The target is a bacterial Rieske domain-containing protein.

Target sequence: MTEFVKAASVSELQPGSVKEVRINGRTLAICNVAGKCFALDNQCAHRGGPLGQGILDGENIECPWHGWRFDVKTGAVGKSANVKVVTYEVKIEGSDILVAI

Starting nanobody, numbered sequentially along the chain: QVQLQESGGGLVQAGGSLRLSCAASAASISDYTMGWYRQAPGKERAAAAAAYIDGRLRAADSVKGRFTISRDNAKNTVYLQMNSLKPEDTAVYYCAAFDPYSSGETYWGQGTQVTVSS

All structures and binding effects described here are computed predictions, and none has been measured.

## Trial 1: P100V

Pro100, in the binder's CDR3 loop, rests against the target's Trp65 and His66. What does P100V do here? It brings a predicted gain, and Val100 is carried forward. Valine touches the same two residues, while binder Ala50 and Phe98 lose contact with target Ile55 and Gln53, respectively. The contacts do not explain the improvement, though removing proline's ring may let the loop settle more comfortably.

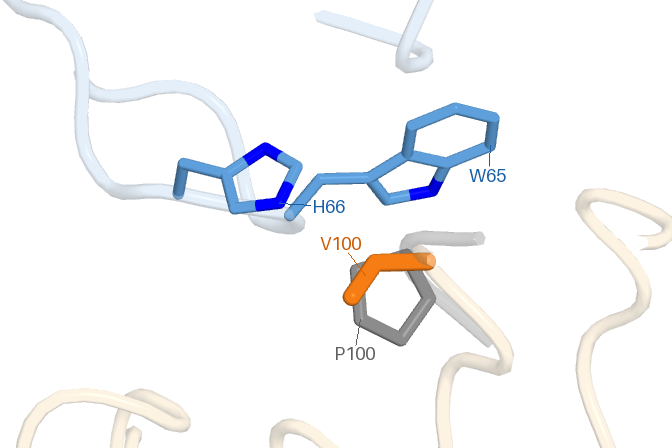
P100V beside target Trp65 and His66, with the old side chain gray, the new one orange and target residues blue. Here and below, any dashes link polar atoms that lie close in one sampled model; a bond that most other predictions lack is treated as absent in the text.

## Trial 2: T33M, R56T, F98L

Thr33 in CDR1 and Arg56 in CDR2 hydrogen-bond to the target backbone at Trp65 and His66, respectively, and Phe98 in CDR3 lies against target Pro64 and Trp65. How do T33M, R56T and F98L fare together? The combination is computed to be unfavorable. Met33 and Leu98 touch only Pro64, and Thr56 has no lasting partner. Losing both backbone bonds and the aromatic contact probably outweighs a new bond from binder Thr106 to target Gln53.

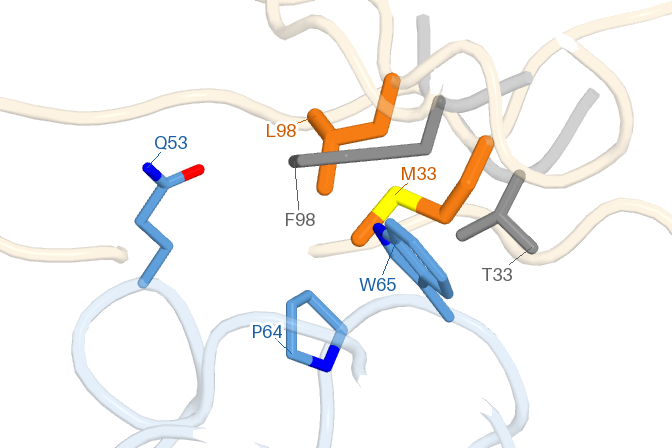
F98L and T33M with target Gln53, Pro64 and Trp65.

## Trial 3: S103G

Ser103 in CDR3 makes no steady contact with the target. Does removing its side chain with S103G matter? The mutation is predicted to be tolerated, without benefit, so serine stays. Gly103 only grazes target Trp65, suggesting that the hydroxyl contributes little.

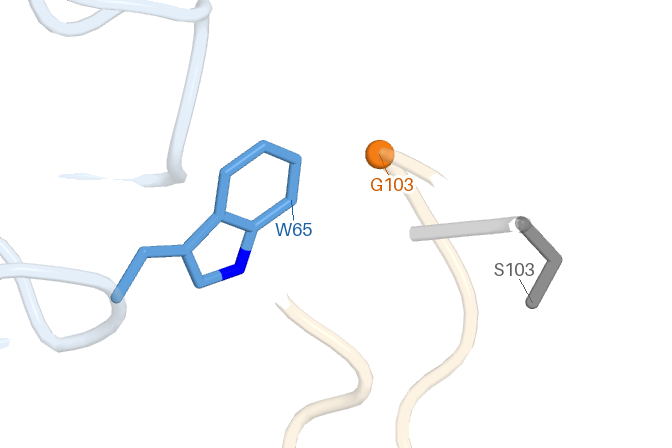
S103G near target Trp65, with the old binder laid onto the new pose.

## Trial 4: T33F

The binder's Thr33 bonds to the backbone of target Trp65. What happens when T33F puts an aromatic ring there? The result is a large predicted loss, with no reliable model of the complex. Phenylalanine cannot make the side-chain hydrogen bond and may be too bulky so close to the target backbone.

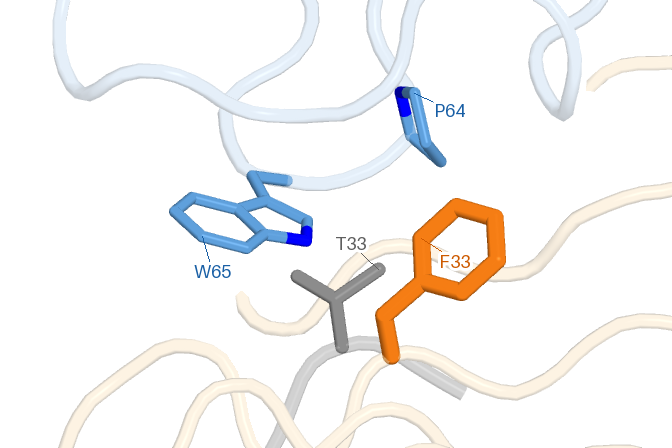
T33F with target Pro64 and Trp65.

## Trial 5: S28T

Ser28 in CDR1 has no regular partner on the target. Does the extra methyl group of S28T make a difference? Predicted binding is essentially unchanged, and the mutation is not kept. Thr28 also finds no partner, so this position appears to lie outside the interface.

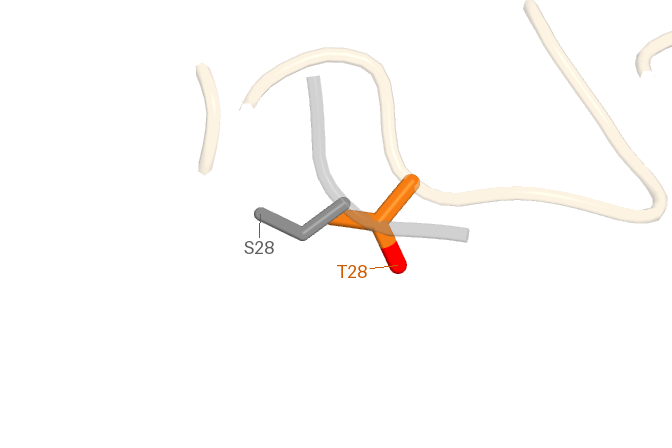
S28T, with no target residue close enough to be drawn.

## Trial 6: F98Y

The binder's Phe98 sits against target Pro64 and Trp65. What comes of adding a hydroxyl with F98Y? The change is computed to be neutral, so phenylalanine remains. Tyr98 keeps both contacts and bonds to target Gln53, while binder Ala50 meets target Ile55 and binder Arg56 bonds to the target's Gly67 backbone. The new bonds may only repay the cost of displacing water.

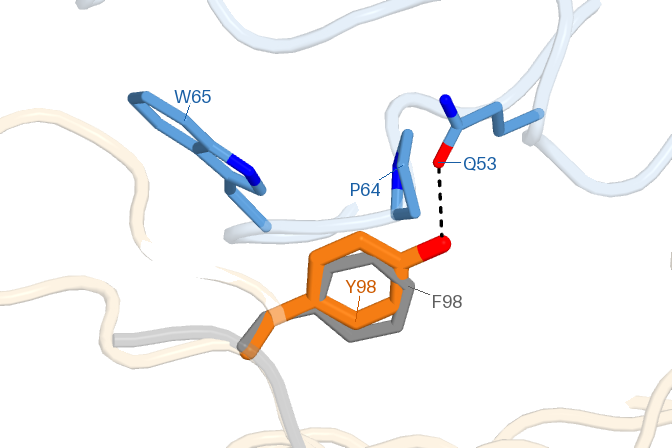
F98Y with target Gln53, Pro64 and Trp65.

## Trial 7: Y32F, Y52R, V100P

Tyr52 in CDR2 bonds to the target's Glu62 and Cys63 backbone and lies along Pro64 through Gly67. Binder Val100 touches target Trp65 and His66, while Tyr32 in CDR1 has no steady contact. What do Y32F, Y52R and V100P do? They are expected to reduce affinity sharply, and no dependable pose emerges. A long, charged arginine may fit poorly over target Pro64, and the return to proline undoes the earlier gain, but the effects cannot be separated.

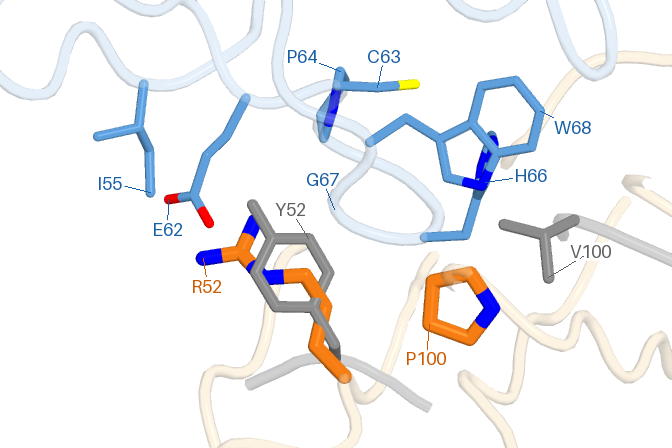
Y52R and V100P with target Ile55, Glu62, Pro64 and His66.

## Trial 8: G104R

Gly104 in CDR3 only brushes target Trp65. How does G104R, which adds a long charged side chain, compare? It is predicted to be tolerated but no better, and is dropped. Arg104 hardly reaches Trp65 either, and probably points mostly into solvent.

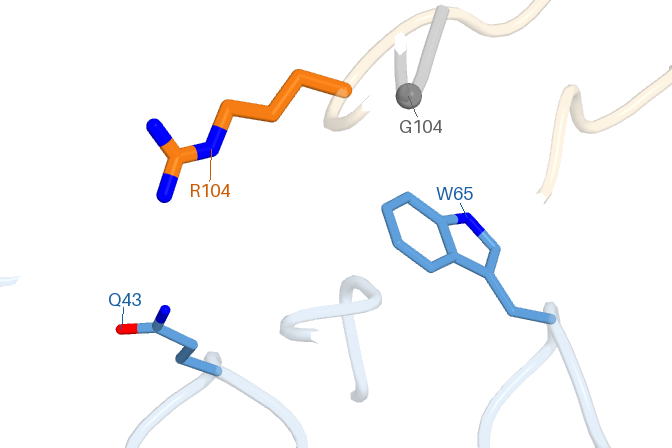
G104R near target Gln43 and Trp65, with the old binder laid onto the new pose.

## Trial 9: V100P, Y101L, S103P

In CDR3, Val100 touches target Trp65 and His66, Tyr101 skims His66, and Ser103 is free. What follows from V100P, Y101L and S103P? This variant is expected to be a weaker binder. Pro103 reaches Trp65, but Pro100 and binder Tyr52 lose it, and Leu101 makes no steady contact. Two prolines may constrain the loop awkwardly, an effect apparently not offset by new contacts from binder Ala50 and Asp61 to target Ile55 and Leu56.

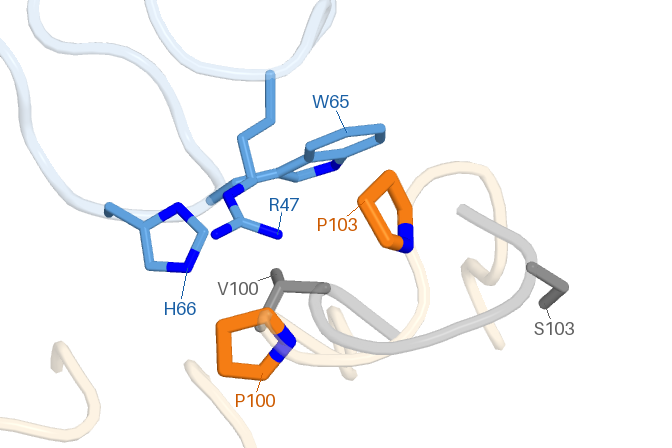
V100P and S103P with target Arg47, Trp65 and His66.

## Trial 10: G104N

The binder's Gly104 is just within reach of target Trp65. What does the mid-sized amide of G104N offer? There is no clear predicted change, so glycine stays. Asn104 leans on Trp65 as binder Tyr52 loses it, perhaps an even trade. Added contacts from binder Ala50 to target Ile55 and from binder Arg56 to target Gly67 bring no evident benefit.

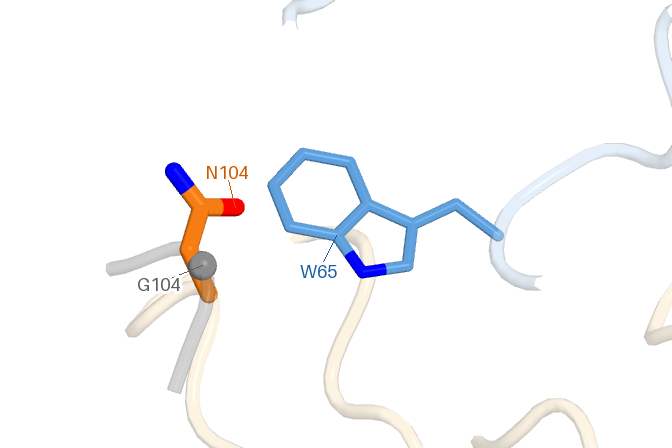
G104N beside target Trp65.

## Trial 11: F98Q

Binder Phe98 presents its ring to target Pro64 and Trp65. How does the flexible amide of F98Q compare? The swap is predicted to be damaging, even though Gln98 keeps both contacts and hydrogen-bonds to target Gln53 and Trp65. Since tyrosine is tolerated, a flat aromatic face probably matters more here than extra hydrogen bonds.

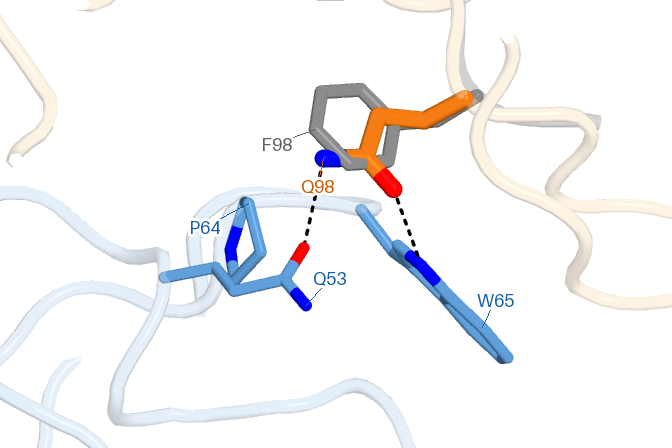
F98Q with target Gln53, Pro64 and Trp65.

## Trial 12: V100N

Binder Val100 offers a nonpolar surface to target Trp65 and His66. What happens when V100N makes it polar? A predicted loss follows. Asn100 keeps both contacts and bonds to His66 and the Trp65 backbone, and binder Tyr101 settles against His66. Burying an amide beside these rings may cost more than its bonds return.

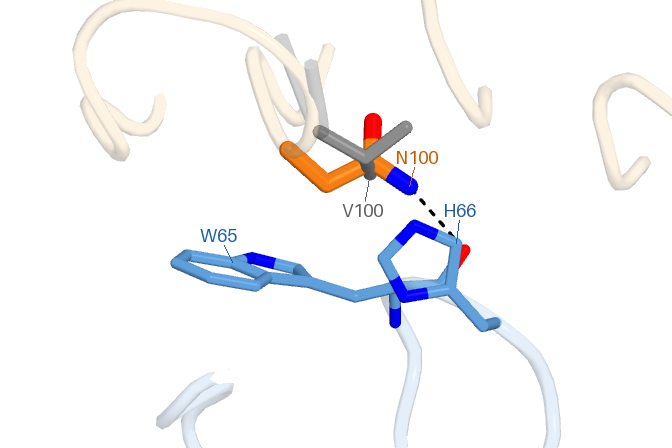
V100N with target Trp65 and His66.

## Trial 13: Y52H, R56Q, V100T

Binder Tyr52 spans target Glu62 through Gly67, Arg56 bonds to the target's His66 backbone, and Val100 touches target Trp65 and His66. How do Y52H, R56Q and V100T work out? The set is computed to be unfavorable. His52 reaches only Glu62 and Pro64, Gln56 has no stable contact, and Thr100 adds a bond to His66. The weaker hold of CDR2 and the added polarity at position 100 could both contribute.

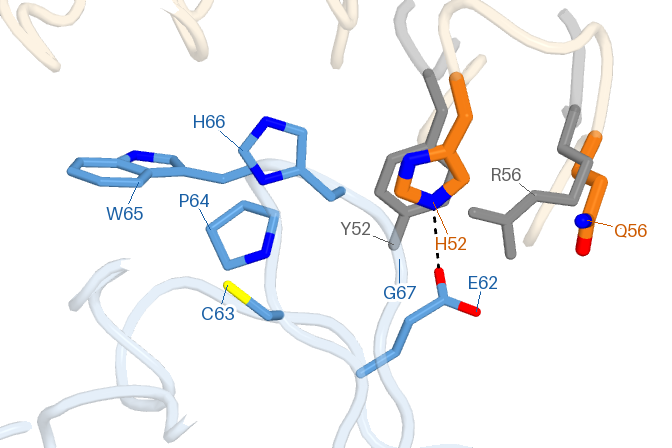
Y52H and R56Q along target residues Glu62 through Gly67.

## Trial 14: T33N, I53P, V100P

Binder Thr33 bonds to the target's Trp65 backbone, Ile53 in CDR2 grazes target His66, and Val100 touches both. What is the effect of T33N, I53P and V100P? The variant is expected to be a much weaker binder, and its pose cannot be modelled with confidence. Prolines might distort both loops, or asparagine might crowd position 33, but no single cause can be assigned.

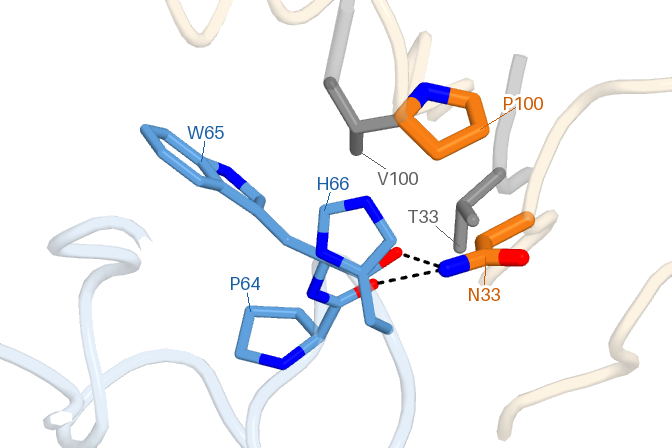
V100P and T33N with target Pro64, Trp65 and His66.

## Trial 15: T33S, Y52L, F98H

Binder Thr33 bonds to the target's Trp65 backbone, Tyr52 bonds to target Glu62 and Cys63 while covering Pro64 through Gly67, and Phe98 meets target Pro64 and Trp65. What do T33S, Y52L and F98H produce? Together they are predicted to be advantageous, and this becomes the best design so far.

Ser33 bonds to the Pro64 backbone, Leu52 touches only Pro64, and His98 keeps the ring contacts while bonding to target Gln53. Binder Ile53 now pairs backbone to backbone with Trp65 and rests on target His66, which Val100 releases, and binder Thr106 also bonds to Gln53. Smaller side chains may let the two backbones approach, though no mutation can be credited alone.

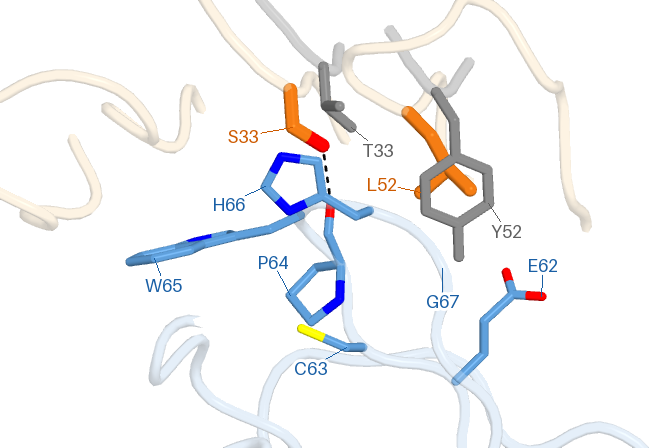
Y52L and T33S along target residues Glu62 through Gly67.

## Trial 16: A50V

Ala50 in CDR2 makes only faint contact with target Ile55. What does the larger side chain of A50V do? It is expected to enhance affinity and is carried forward. Val50 presses against target Ile55 and Pro64, probably filling a hydrophobic gap. Binder Leu52 also reaches target Gly67, and binder Arg58 gains a salt bridge to target Asp57.

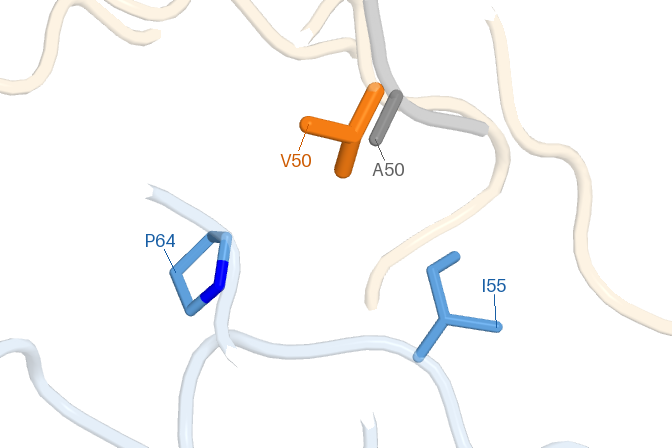
A50V with target Ile55 and Pro64.

## Trial 17: R58Y

Arg58 in CDR2 forms salt bridges with target Asp57 and Glu62 but also lies near the target's positively charged Arg69. How does the uncharged ring of R58Y fare? It is computed to be strongly unfavorable. Tyr58 merely lies against Glu62. The two salt bridges seem to be worth far more than any relief from repulsion by Arg69.

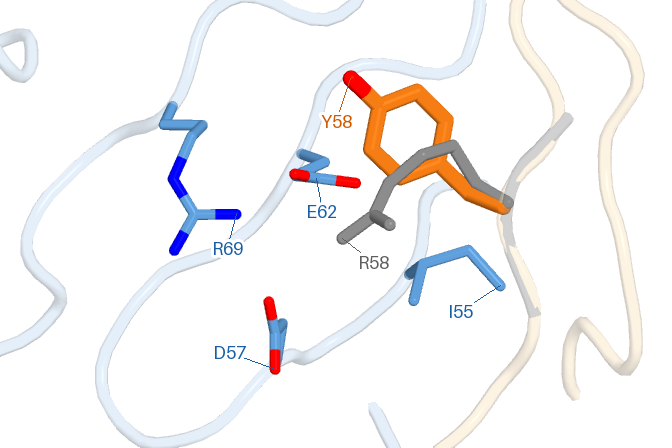
R58Y with target Ile55, Asp57, Glu62 and Arg69.

## Trial 18: R56M, R58Q, T106S

Binder Arg56 bonds to the target's His66 backbone, Arg58 bridges target Asp57 and Glu62, and Thr106 in CDR3 bonds to target Gln53. Where do R56M, R58Q and T106S lead? They give a large predicted loss. Gln58 has a hydrogen bond to Glu62 but no salt bridge, Met56 loses its hold, and Ser106 scarcely reaches Gln53. Binder Ile53 and His98 also lose their hydrogen bonds, despite added contacts from Asp61 and Val100. Removing the charge at position 58 is a likely contributor, given the previous trial.

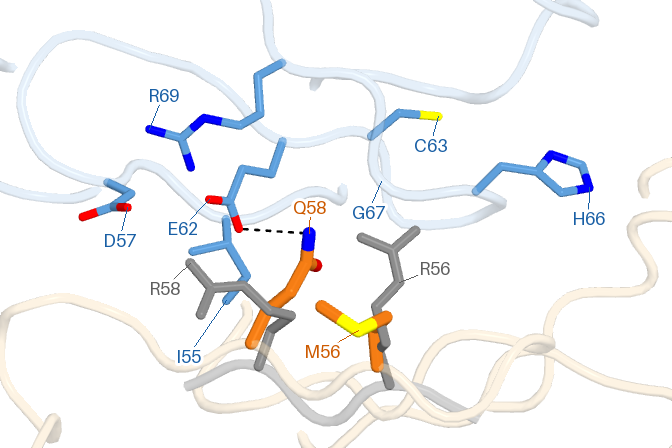
R58Q and R56M with target Asp57, Glu62, His66 and Arg69.

## Trial 19: R58H, V100M, T106Y

Binder Arg58 pairs with target Asp57 and Glu62, Val100 touches target Trp65, and Thr106 bonds to target Gln53. What about R58H, V100M and T106Y? The trio is predicted to be severely damaging, leaving no trustworthy pose. Histidine, short and mostly neutral, is unlikely to sustain the salt bridges, and the two larger residues may add crowding.

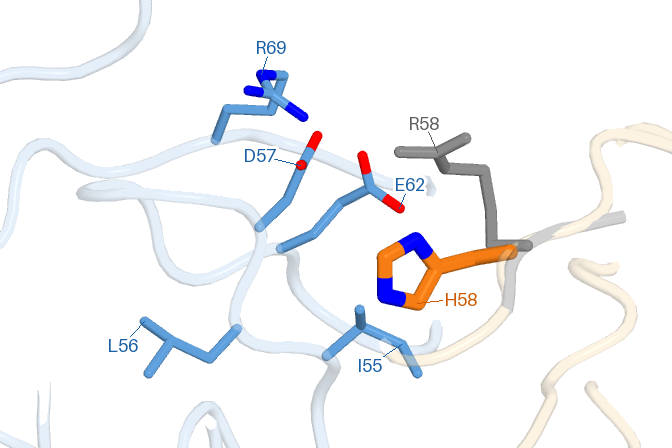
R58H near target Asp57, Glu62 and Arg69, with the variant laid onto the earlier design's pose.

## What this target wants

The best design comes from trial 16 and carries T33S, A50V, Y52L, F98H and P100V. It has a confidently modelled interface and is expected to be a much stronger binder than the starting nanobody.

Final sequence: QVQLQESGGGLVQAGGSLRLSCAASAASISDYSMGWYRQAPGKERAAAAVALIDGRLRAADSVKGRFTISRDNAKNTVYLQMNSLKPEDTAVYYCAAHDVYSSGETYWGQGTQVTVSS

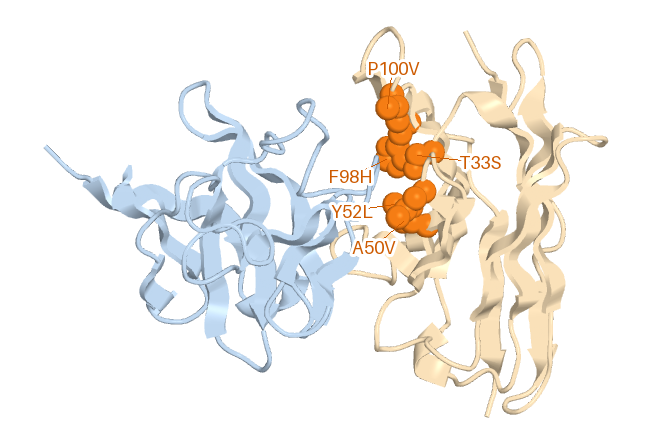
The final complex, with the target pale blue, the binder pale orange and side chains that differ from the start as orange spheres.

The predictions favor a close fit around the target's loop from Pro64 to His66. Compact hydrophobic residues suit binder positions 50 and 100, facing target Ile55 and Pro64 on one side and Trp65 on the other. Position 98 prefers an aromatic ring. Ser33, Leu52 and His98 are favored as a set, which accompanies a backbone bond from binder Ile53 to target Trp65.

Around this core, the predictions favor arginine at binder position 58 for the target's Asp57 and Glu62. Arg56 and Thr106 supply hydrogen bonds worth preserving, although neither is tested alone. Untested framework contacts complete the interface: binder Tyr37, Lys43, Glu44 and Lys64 meet target Gln53, Ser11, Lys19 and Asp57, respectively.

The computed results argue against a bulky ring at binder position 33, amides at 98 or 100, a return to proline at 100, and loss of the charge at 58. Single mutations at 28, 103 and 104 make little predicted difference, and an extra hydrogen bond is not in itself a sign of a better design.